A binder for this site on an M67 family peptidase from Thermoprotei has to cover a patch of aliphatic and aromatic side chains while accommodating the charged and polar groups among them. Burying a greasy surface is generally favorable, but burying a polar group without a partner carries a cost.

Target sequence: MKVLVIRKKDLVKIISEASKRTYEICGFLLGARKNNILEVLEVAFINNVSTVKEKAFYMDPIKIYNTLMYANRKSLEVIGIFHSHPNSTTPSRADLKYMRLWNIPWLIVNSYSKKYEAYILSNGRLEKIQVILKD

Starting minibinder, 79 residues: MKKIKKEFEEFLKYFSKEEKEEAEKIFDTYEKEKKKAKNAQELLRVMLKSMENIEEFLKKSGKDNEEFFRGFAKLLFPV

Modelled complex:
Amino acid sequence: MKVLVIRKKDLVKIISEASKRTYEICGFLLGARKNNILEVLEVAFINNVSTVKEKAFYMDPIKIYNTLMYANRKSLEVIGIFHSHPNSTTPSRADLKYMRLWNIPWLIVNSYSKKYEAYILSNGRLEKIQVILKD
Amino acid sequence: MKKIKKEFEEFLKYFSKEEKEEAEKIFDTYEKEKKKAKNAQELLRVMLKSMENIEEFLKKSGKDNEEFFRGFAKLLFPV
Repeated sequence: MKVLVIRKKDLVKIISEASKRTYEICGFLLGARKNNILEVLEVAFINNVSTVKEKAFYMDPIKIYNTLMYANRKSLEVIGIFHSHPNSTTPSRADLKYMRLWNIPWLIVNSYSKKYEAYILSNGRLEKIQVILKD
Repeated sequence: MKKIKKEFEEFLKYFSKEEKEEAEKIFDTYEKEKKKAKNAQELLRVMLKSMENIEEFLKKSGKDNEEFFRGFAKLLFPV
């Protein structure tokens, strides 16, 4: 049973950035794993360069590479992906396709309602992950 | 390489036959290692290593610029 721990200020920043835009935002959650606790230590926003970015996201590959190099240098693990939807906190069909490839927590933020949920695809089943906010 | 042939053709014309073969080897290695990855951390490590190999290849080929790097990177990061 995995738990995603994130600072309130970081979640608020993700929600705020999502609410400022009509398109999906995205990025990586960087941190550490200790047993079943996934602790977010840094949030890496990555430009969405999708040609249909109001409906989908595609992270800028240059930013992905630089972020992975940064994380490696700082001994930070990529422990999650986040992105926003205008009207939902559930994964789209396209999201589910990539979740099979990227089997880590996915934090989805509804940019309109400001609600959020985290998920992982486990043994072919979509499971919600508890999100705990810390100061 | 066949799946992304059209996007890549504009960039490939700047490479020698030997350079094209080296690039293909990098992608072939990526595909093999990707299939072996059992979790996201292993997959991310394979992707990072492949991107490092592409960067080194581009430097050796005298084509170390953002456009070429981005062209190759699109092949590795489907998200």

All structures and outcomes here are computed predictions, not measurements.

At the start, the binder's third helix lays L43, L44, M47 and L48 across target Y65, L68, V78, L101 and W102. Its fourth helix brings F69, R70, A73 and F77 against the target stretch from Y58 to L68, and a short tail follows. Substitutions always refer to the binder, and each variant is compared with the working design, the best so far.

Problem: Do Q41F, E52V and F69D improve complementarity with the target?

Solution: No, predicted binding worsens greatly. In the starting design, Q41 hydrogen bonds to target E77 and the V78 backbone, E52 rests on target Y65, and F69 covers target I62 and Y65. The variant cannot be placed reliably, so its contacts are unknown. Losing a polar side chain and putting a charge against a greasy surface are both plausible causes. The starting design stays.

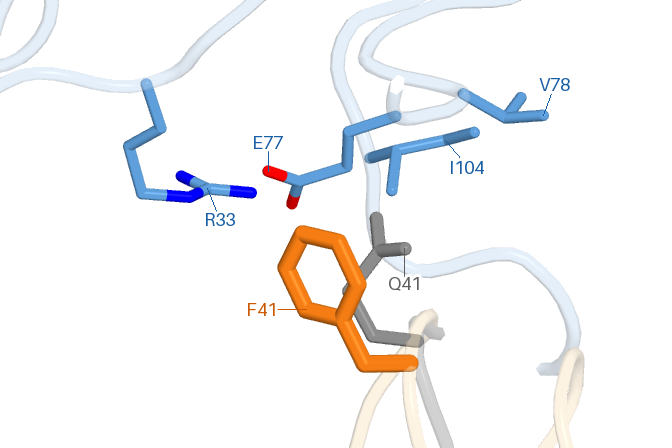
Q41F laid onto the earlier design's pose, with the old side chain gray, the new one orange, and target R33, E77, V78 and I104 blue. Throughout, dashed lines are the polar contacts of just the one model drawn; only those that persist from model to model count as bonds in the text.

Problem: Is the variant with L44Y and F69I a stronger binder than the working design, or a weaker one?

Solution: Neither; it is predicted to bind about equally. Binder Y44 keeps target L68 and V78 but loses W102, while I69 keeps target I62 but loses Y65. Binder F77 gains contact with that tyrosine, perhaps compensating, although its backbone hydrogen bond to target Y58 disappears. Neither substitution is kept.

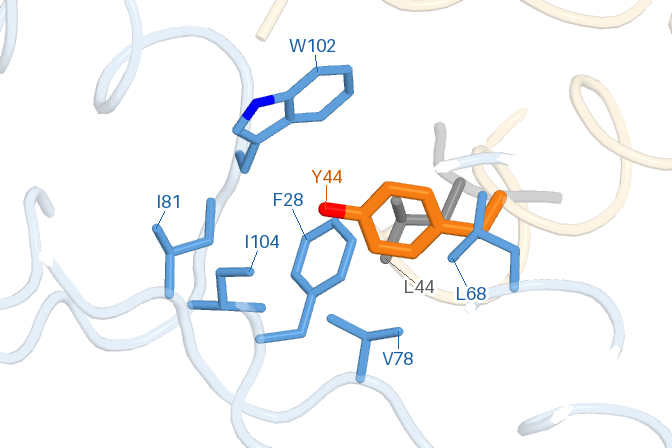
L44Y among target F28, L68, V78, I81, W102 and I104.

Problem: Does the variant with L44M and M47Q outperform the working design?

Solution: Yes, it is predicted to bind better. On the third helix, M44 holds target V78 and W102 but gives up L68, and Q47 only grazes target W102, where methionine had packed. Binder F77 gains target Y65, while A40 loses target I104. Flexible methionine may settle more easily here, but the contacts do not clearly explain the gain, and neither substitution is tested alone. Both enter the working design.

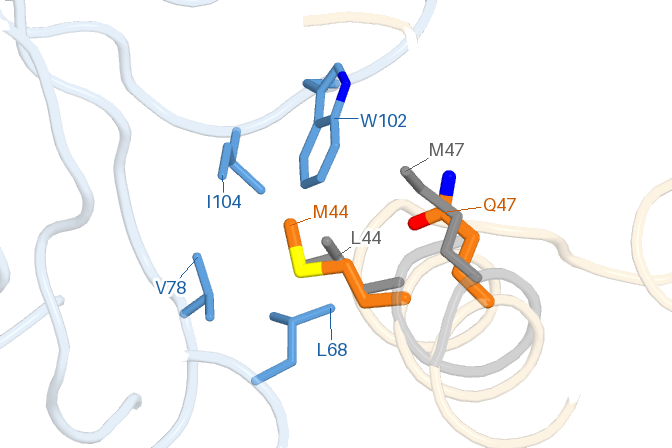
L44M and M47Q beside target L68, V78, W102 and I104.

Problem: What is the expected binding outcome of L48Y?

Solution: Probably diminished binding. Binder L48, on the third helix, nestles among Y65, L68, M69 and N72 of a target helix. Tyrosine retains all of these except M69, suggesting that a long, flat ring fits this surface less well than a compact, branched side chain. L48 stays.

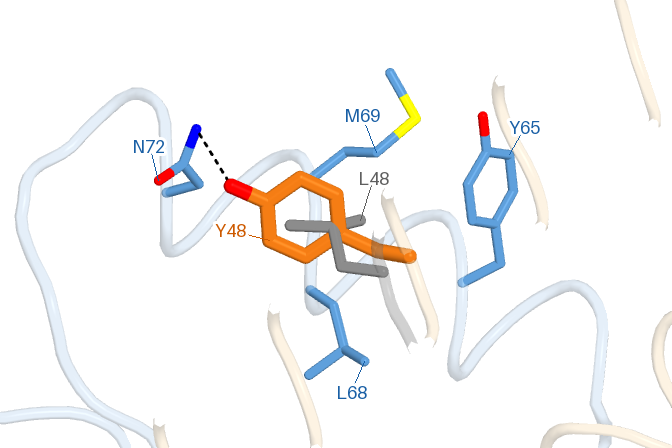
L48Y against target Y65, L68, M69 and N72.

Problem: Would M44W hurt how this binder sticks to the target?

Solution: Yes, it is predicted to hurt. Tryptophan keeps methionine's contacts with target V78 and W102 and adds L68, so lost contact is not the explanation. The large, rigid indole may be awkward to accommodate: touching more of the target need not mean fitting it better. M44 stays.

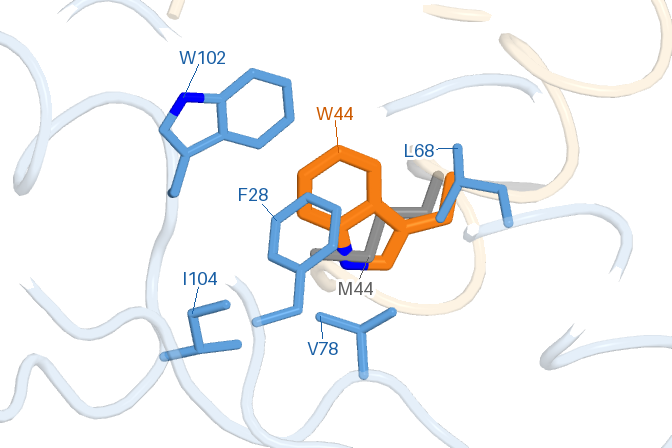
M44W among target F28, L68, V78, W102 and I104.

Problem: Do M44V and F77Y improve the fit at the interface?

Solution: No, modelled binding worsens. Binder V44 still reaches target V78 and W102 and adds L68. On the fourth helix, F77 had lain against target P61, I64, Y65 and L68. Tyrosine keeps only I64 of these, turning toward target Y58 and M59 and hydrogen bonding to the M59 backbone. Satisfying the hydroxyl may draw the ring from its hydrophobic seat, though valine could share the blame. Both substitutions are dropped.

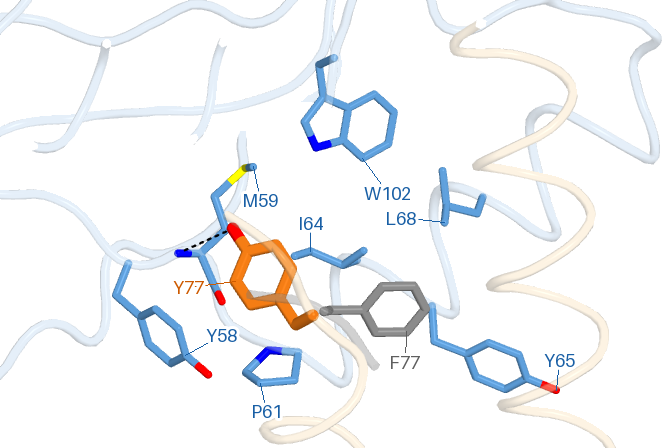
F77Y with target Y58, M59, P61, I64, Y65, L68 and W102.

Problem: Which better describes the variant with L48Y, A73P and P78T, stronger or weaker than the working design?

Solution: Much weaker, by prediction. The original residues touch the target around Y65 and L68 (binder L48), at P61 (binder A73) and at Y98 (binder P78), but no dependable bound arrangement emerges for their replacements. L48Y is already unfavorable alone, and proline, which lacks a backbone amide hydrogen, may also distort the fourth helix. None is carried forward.

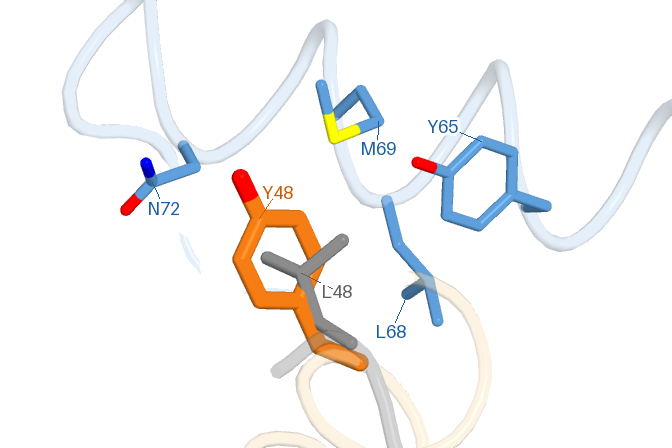
L48Y beside target Y65, L68, M69 and N72.

Problem: Does the variant with M44A and A73L bind better than the working design?

Solution: No, they are predicted to perform alike. Binder A44 keeps target V78 but loses W102, while the larger L73 extends from target P61 to I62. Elsewhere, binder A40, Q47 and M51 gain contacts, and F77 loses target P61, Y65 and L68. The gains and losses may roughly cancel. The working design is unchanged.

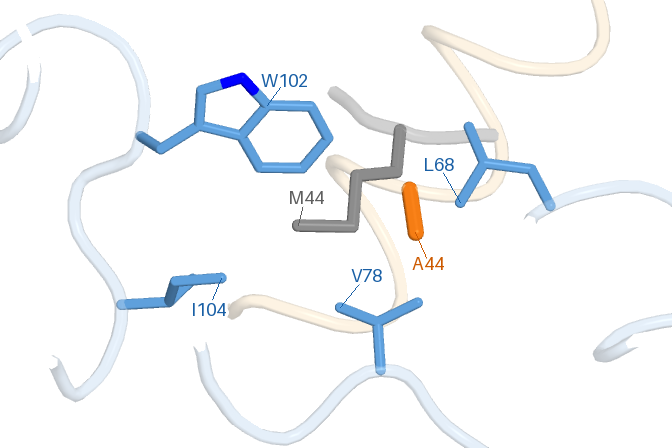
M44A near target L68, V78, W102 and I104.

Problem: What should be expected from E33K, E52Q and P78M?

Solution: Improved binding is predicted. In the tail, M78 lies against target Y58, whereas proline had touched Y98. Binder Q52 rests on target Y65 as glutamate did, and position 33, on the second helix, has no lasting contact either way. Binder Q47 now packs against and hydrogen bonds to target W102, although F77 loses target P61 and V79 loses target F57. The new contacts with aromatic residues may outweigh those losses, but no single substitution can be credited. All three join the working design.

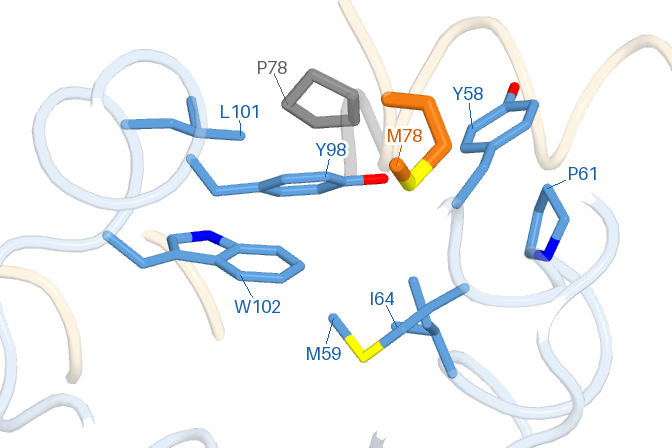
P78M with nearby target residues, including Y58, P61, Y98 and W102.

Problem: Would Q41W, L48Q and F69I weaken the binder's hold?

Solution: Yes, they are predicted to hurt badly. Binder W41 keeps the hydrogen bond to the target V78 backbone, but trades the one glutamine now makes to target R33 for packing against R33 and I104. Binder Q48 loses target Y65 and N72, I69 has no stable hold on target I62 or Y65, and Q47 lets go of target W102. Since F69I appeared earlier in a neutral pair, the damage may come from the other substitutions or from uncovering target Y65 on two sides at once. All are discarded.

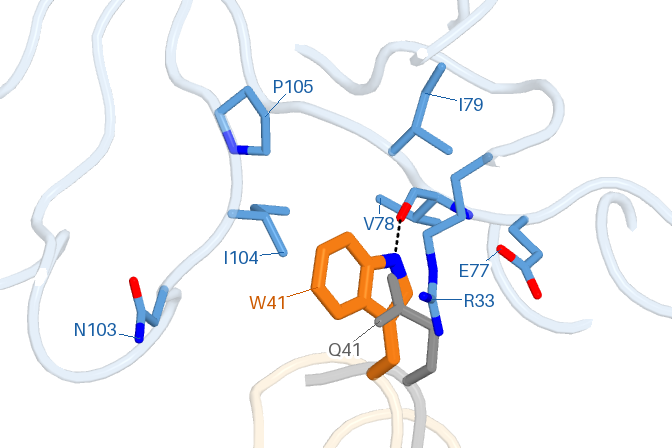
Q41W with nearby target residues, including R33, E77, V78 and I104.

Problem: Does R70H make the binder more complementary to the target?

Solution: No, computed binding worsens. On the fourth helix, R70 forms a salt bridge with target D60 and leans on I62. Histidine preserves the packing but loses the bridge. It is shorter and mostly uncharged at neutral pH, so the missing charge pair is the likely cause. R70 stays.

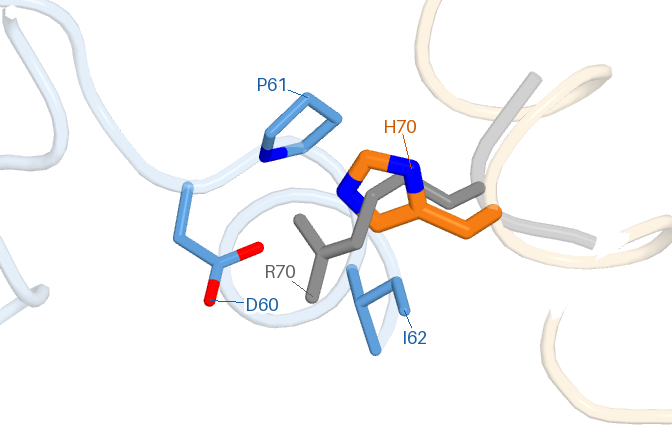
R70H beside target D60, P61 and I62.

Problem: Do L43V, Q47N and F69W make a stronger binder or a weaker one?

Solution: A far weaker one is predicted. In the working design, L43 touches target L101, Q47 hydrogen bonds to target W102, and F69 covers target I62 and Y65. The variant's position on the target is too uncertain to reveal new contacts. The shortened side chains may fall short of their partners, and tryptophan may crowd its site, but these effects cannot be separated. None is kept.

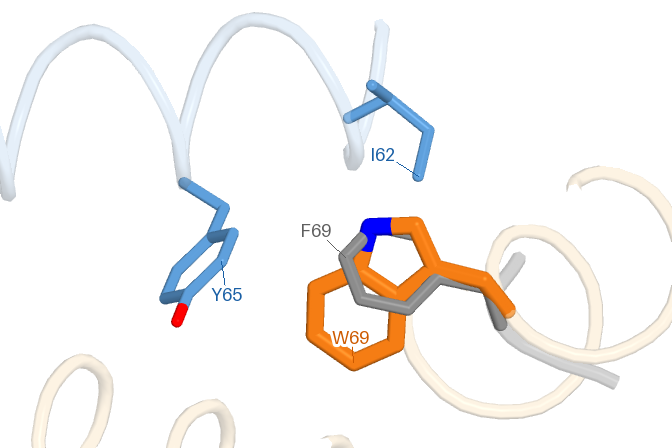
F69W beside target I62 and Y65.

Problem: Does the V79P variant outperform the working design?

Solution: Yes, it outperforms in the prediction. By this stage the binder's terminal valine has no consistent partner, whereas proline sits against target K97 and Y98. Binder F77 also gains target P61 and W102, and E55 adds packing against target Y65. Proline restricts the backbone, which may steady the tail and help seat the nearby phenylalanine. V79P joins the working design.

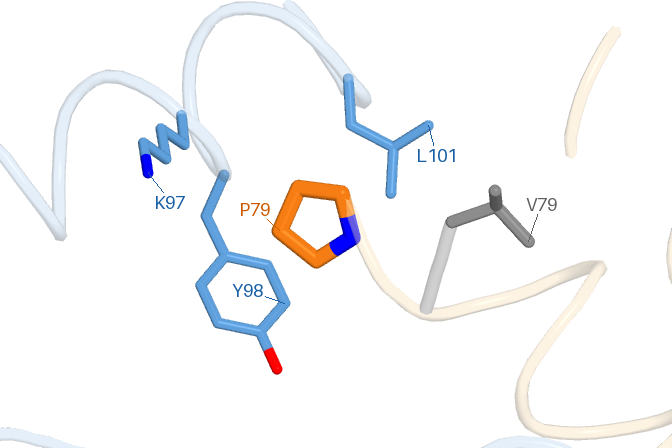
V79P beside target K97, Y98 and L101.

Problem: What is the expected effect of Y14H and K20Q on binding?

Solution: Probably little or none. These positions lie on the binder's first and second helices and make no persistent contact with the target before or after, which fits the neutral result. Neither substitution is adopted.

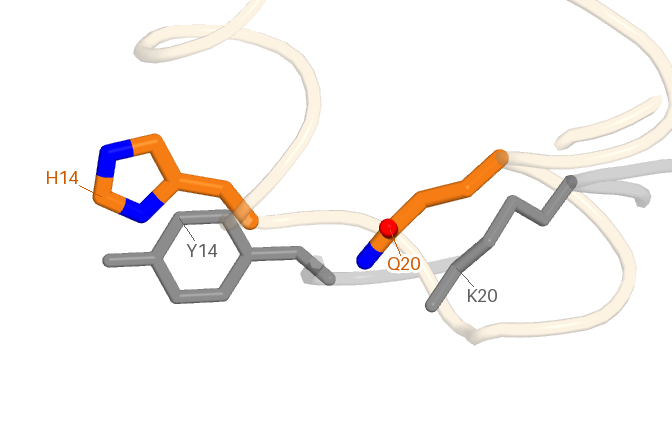
Y14H and K20Q, with no target residue close enough to be drawn.

Problem: Would M44A and F77L hurt the binder's grip on the target?

Solution: Yes, a large loss is predicted. Where M44 had packed against target V78 and W102, alanine merely brushes L68 and V78. Binder L77 keeps target I64 and Y65 but loses P61, L68 and W102, and the hydrogen bond from Q47 to target W102 also goes. New contacts at target E77 and L101 evidently do not compensate. M44A was tolerated alongside A73L, so suspicion falls on F77L or on shrinking both side chains around target W102 together. Both substitutions are dropped.

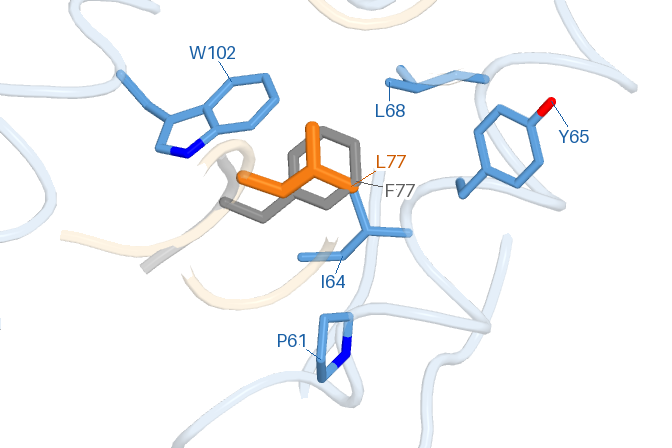
F77L among target P61, I64, Y65, L68 and W102.

Problem: Do E7A and E9K improve complementarity at the interface?

Solution: No, predicted binding is essentially unchanged. The substitutions make the binder's first helix more positive, but neither position engages the target in either form. Binder M78 loses a contact with target P61 at no apparent cost. The working design stays as it is.

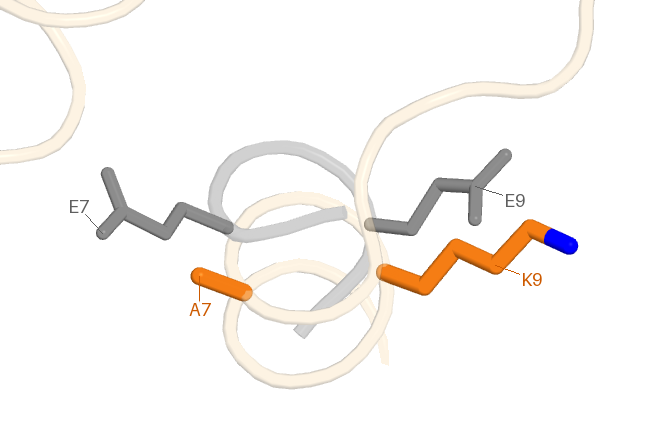
E7A and E9K, with no target residue near enough to be shown.

The best design overall carries E33K, L44M, M47Q, E52Q, P78M and V79P. It is predicted to bind far better than the starting design, and its interface is modelled with confidence.

Final sequence: MKKIKKEFEEFLKYFSKEEKEEAEKIFDTYEKKKKKAKNAQELMRVQLKSMQNIEEFLKKSGKDNEEFFRGFAKLLFMP

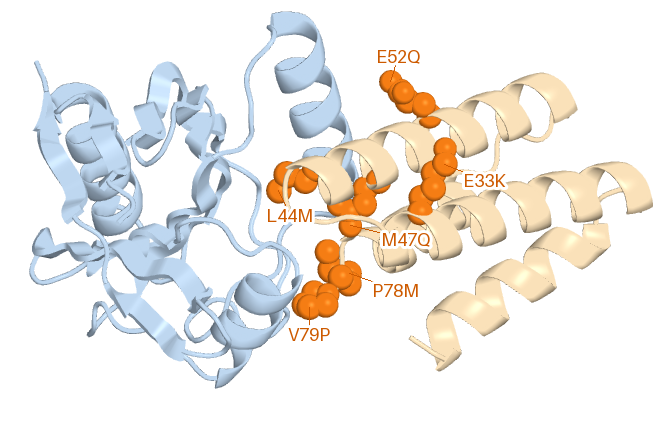
The whole final complex, with the target pale blue, the binder pale orange, and side chains that differ from the start as orange spheres.

The predictions favor a closely fitted hydrophobic center: binder M44 against target V78 and W102, L48 against the target helix bearing Y65 and L68, F69 over target I62 and Y65, and F77 reaching from target P61 to W102. Binder L43, M51 and A73 fill in around them. Single substitutions support methionine over tryptophan at 44 and leucine over tyrosine at 48. The case for phenylalanine at 69 and 77 rests on combined substitutions and is less certain.

Around that center, they favor polar side chains with partners: binder R70 with target D60, Q47 with target W102, Q41 with the target V78 backbone, and E55 with target Y65. In the tail, the favored design places M78 against target Y58 and P61, and a rigid P79 against target K97 and Y98.

They argue against oversized rings at binder positions 44 and 48 and against giving up the salt bridge at 70. More tentatively, they discourage a charge at 69, proline within the fourth helix, and trimming several side chains around target Y65 or W102 at once.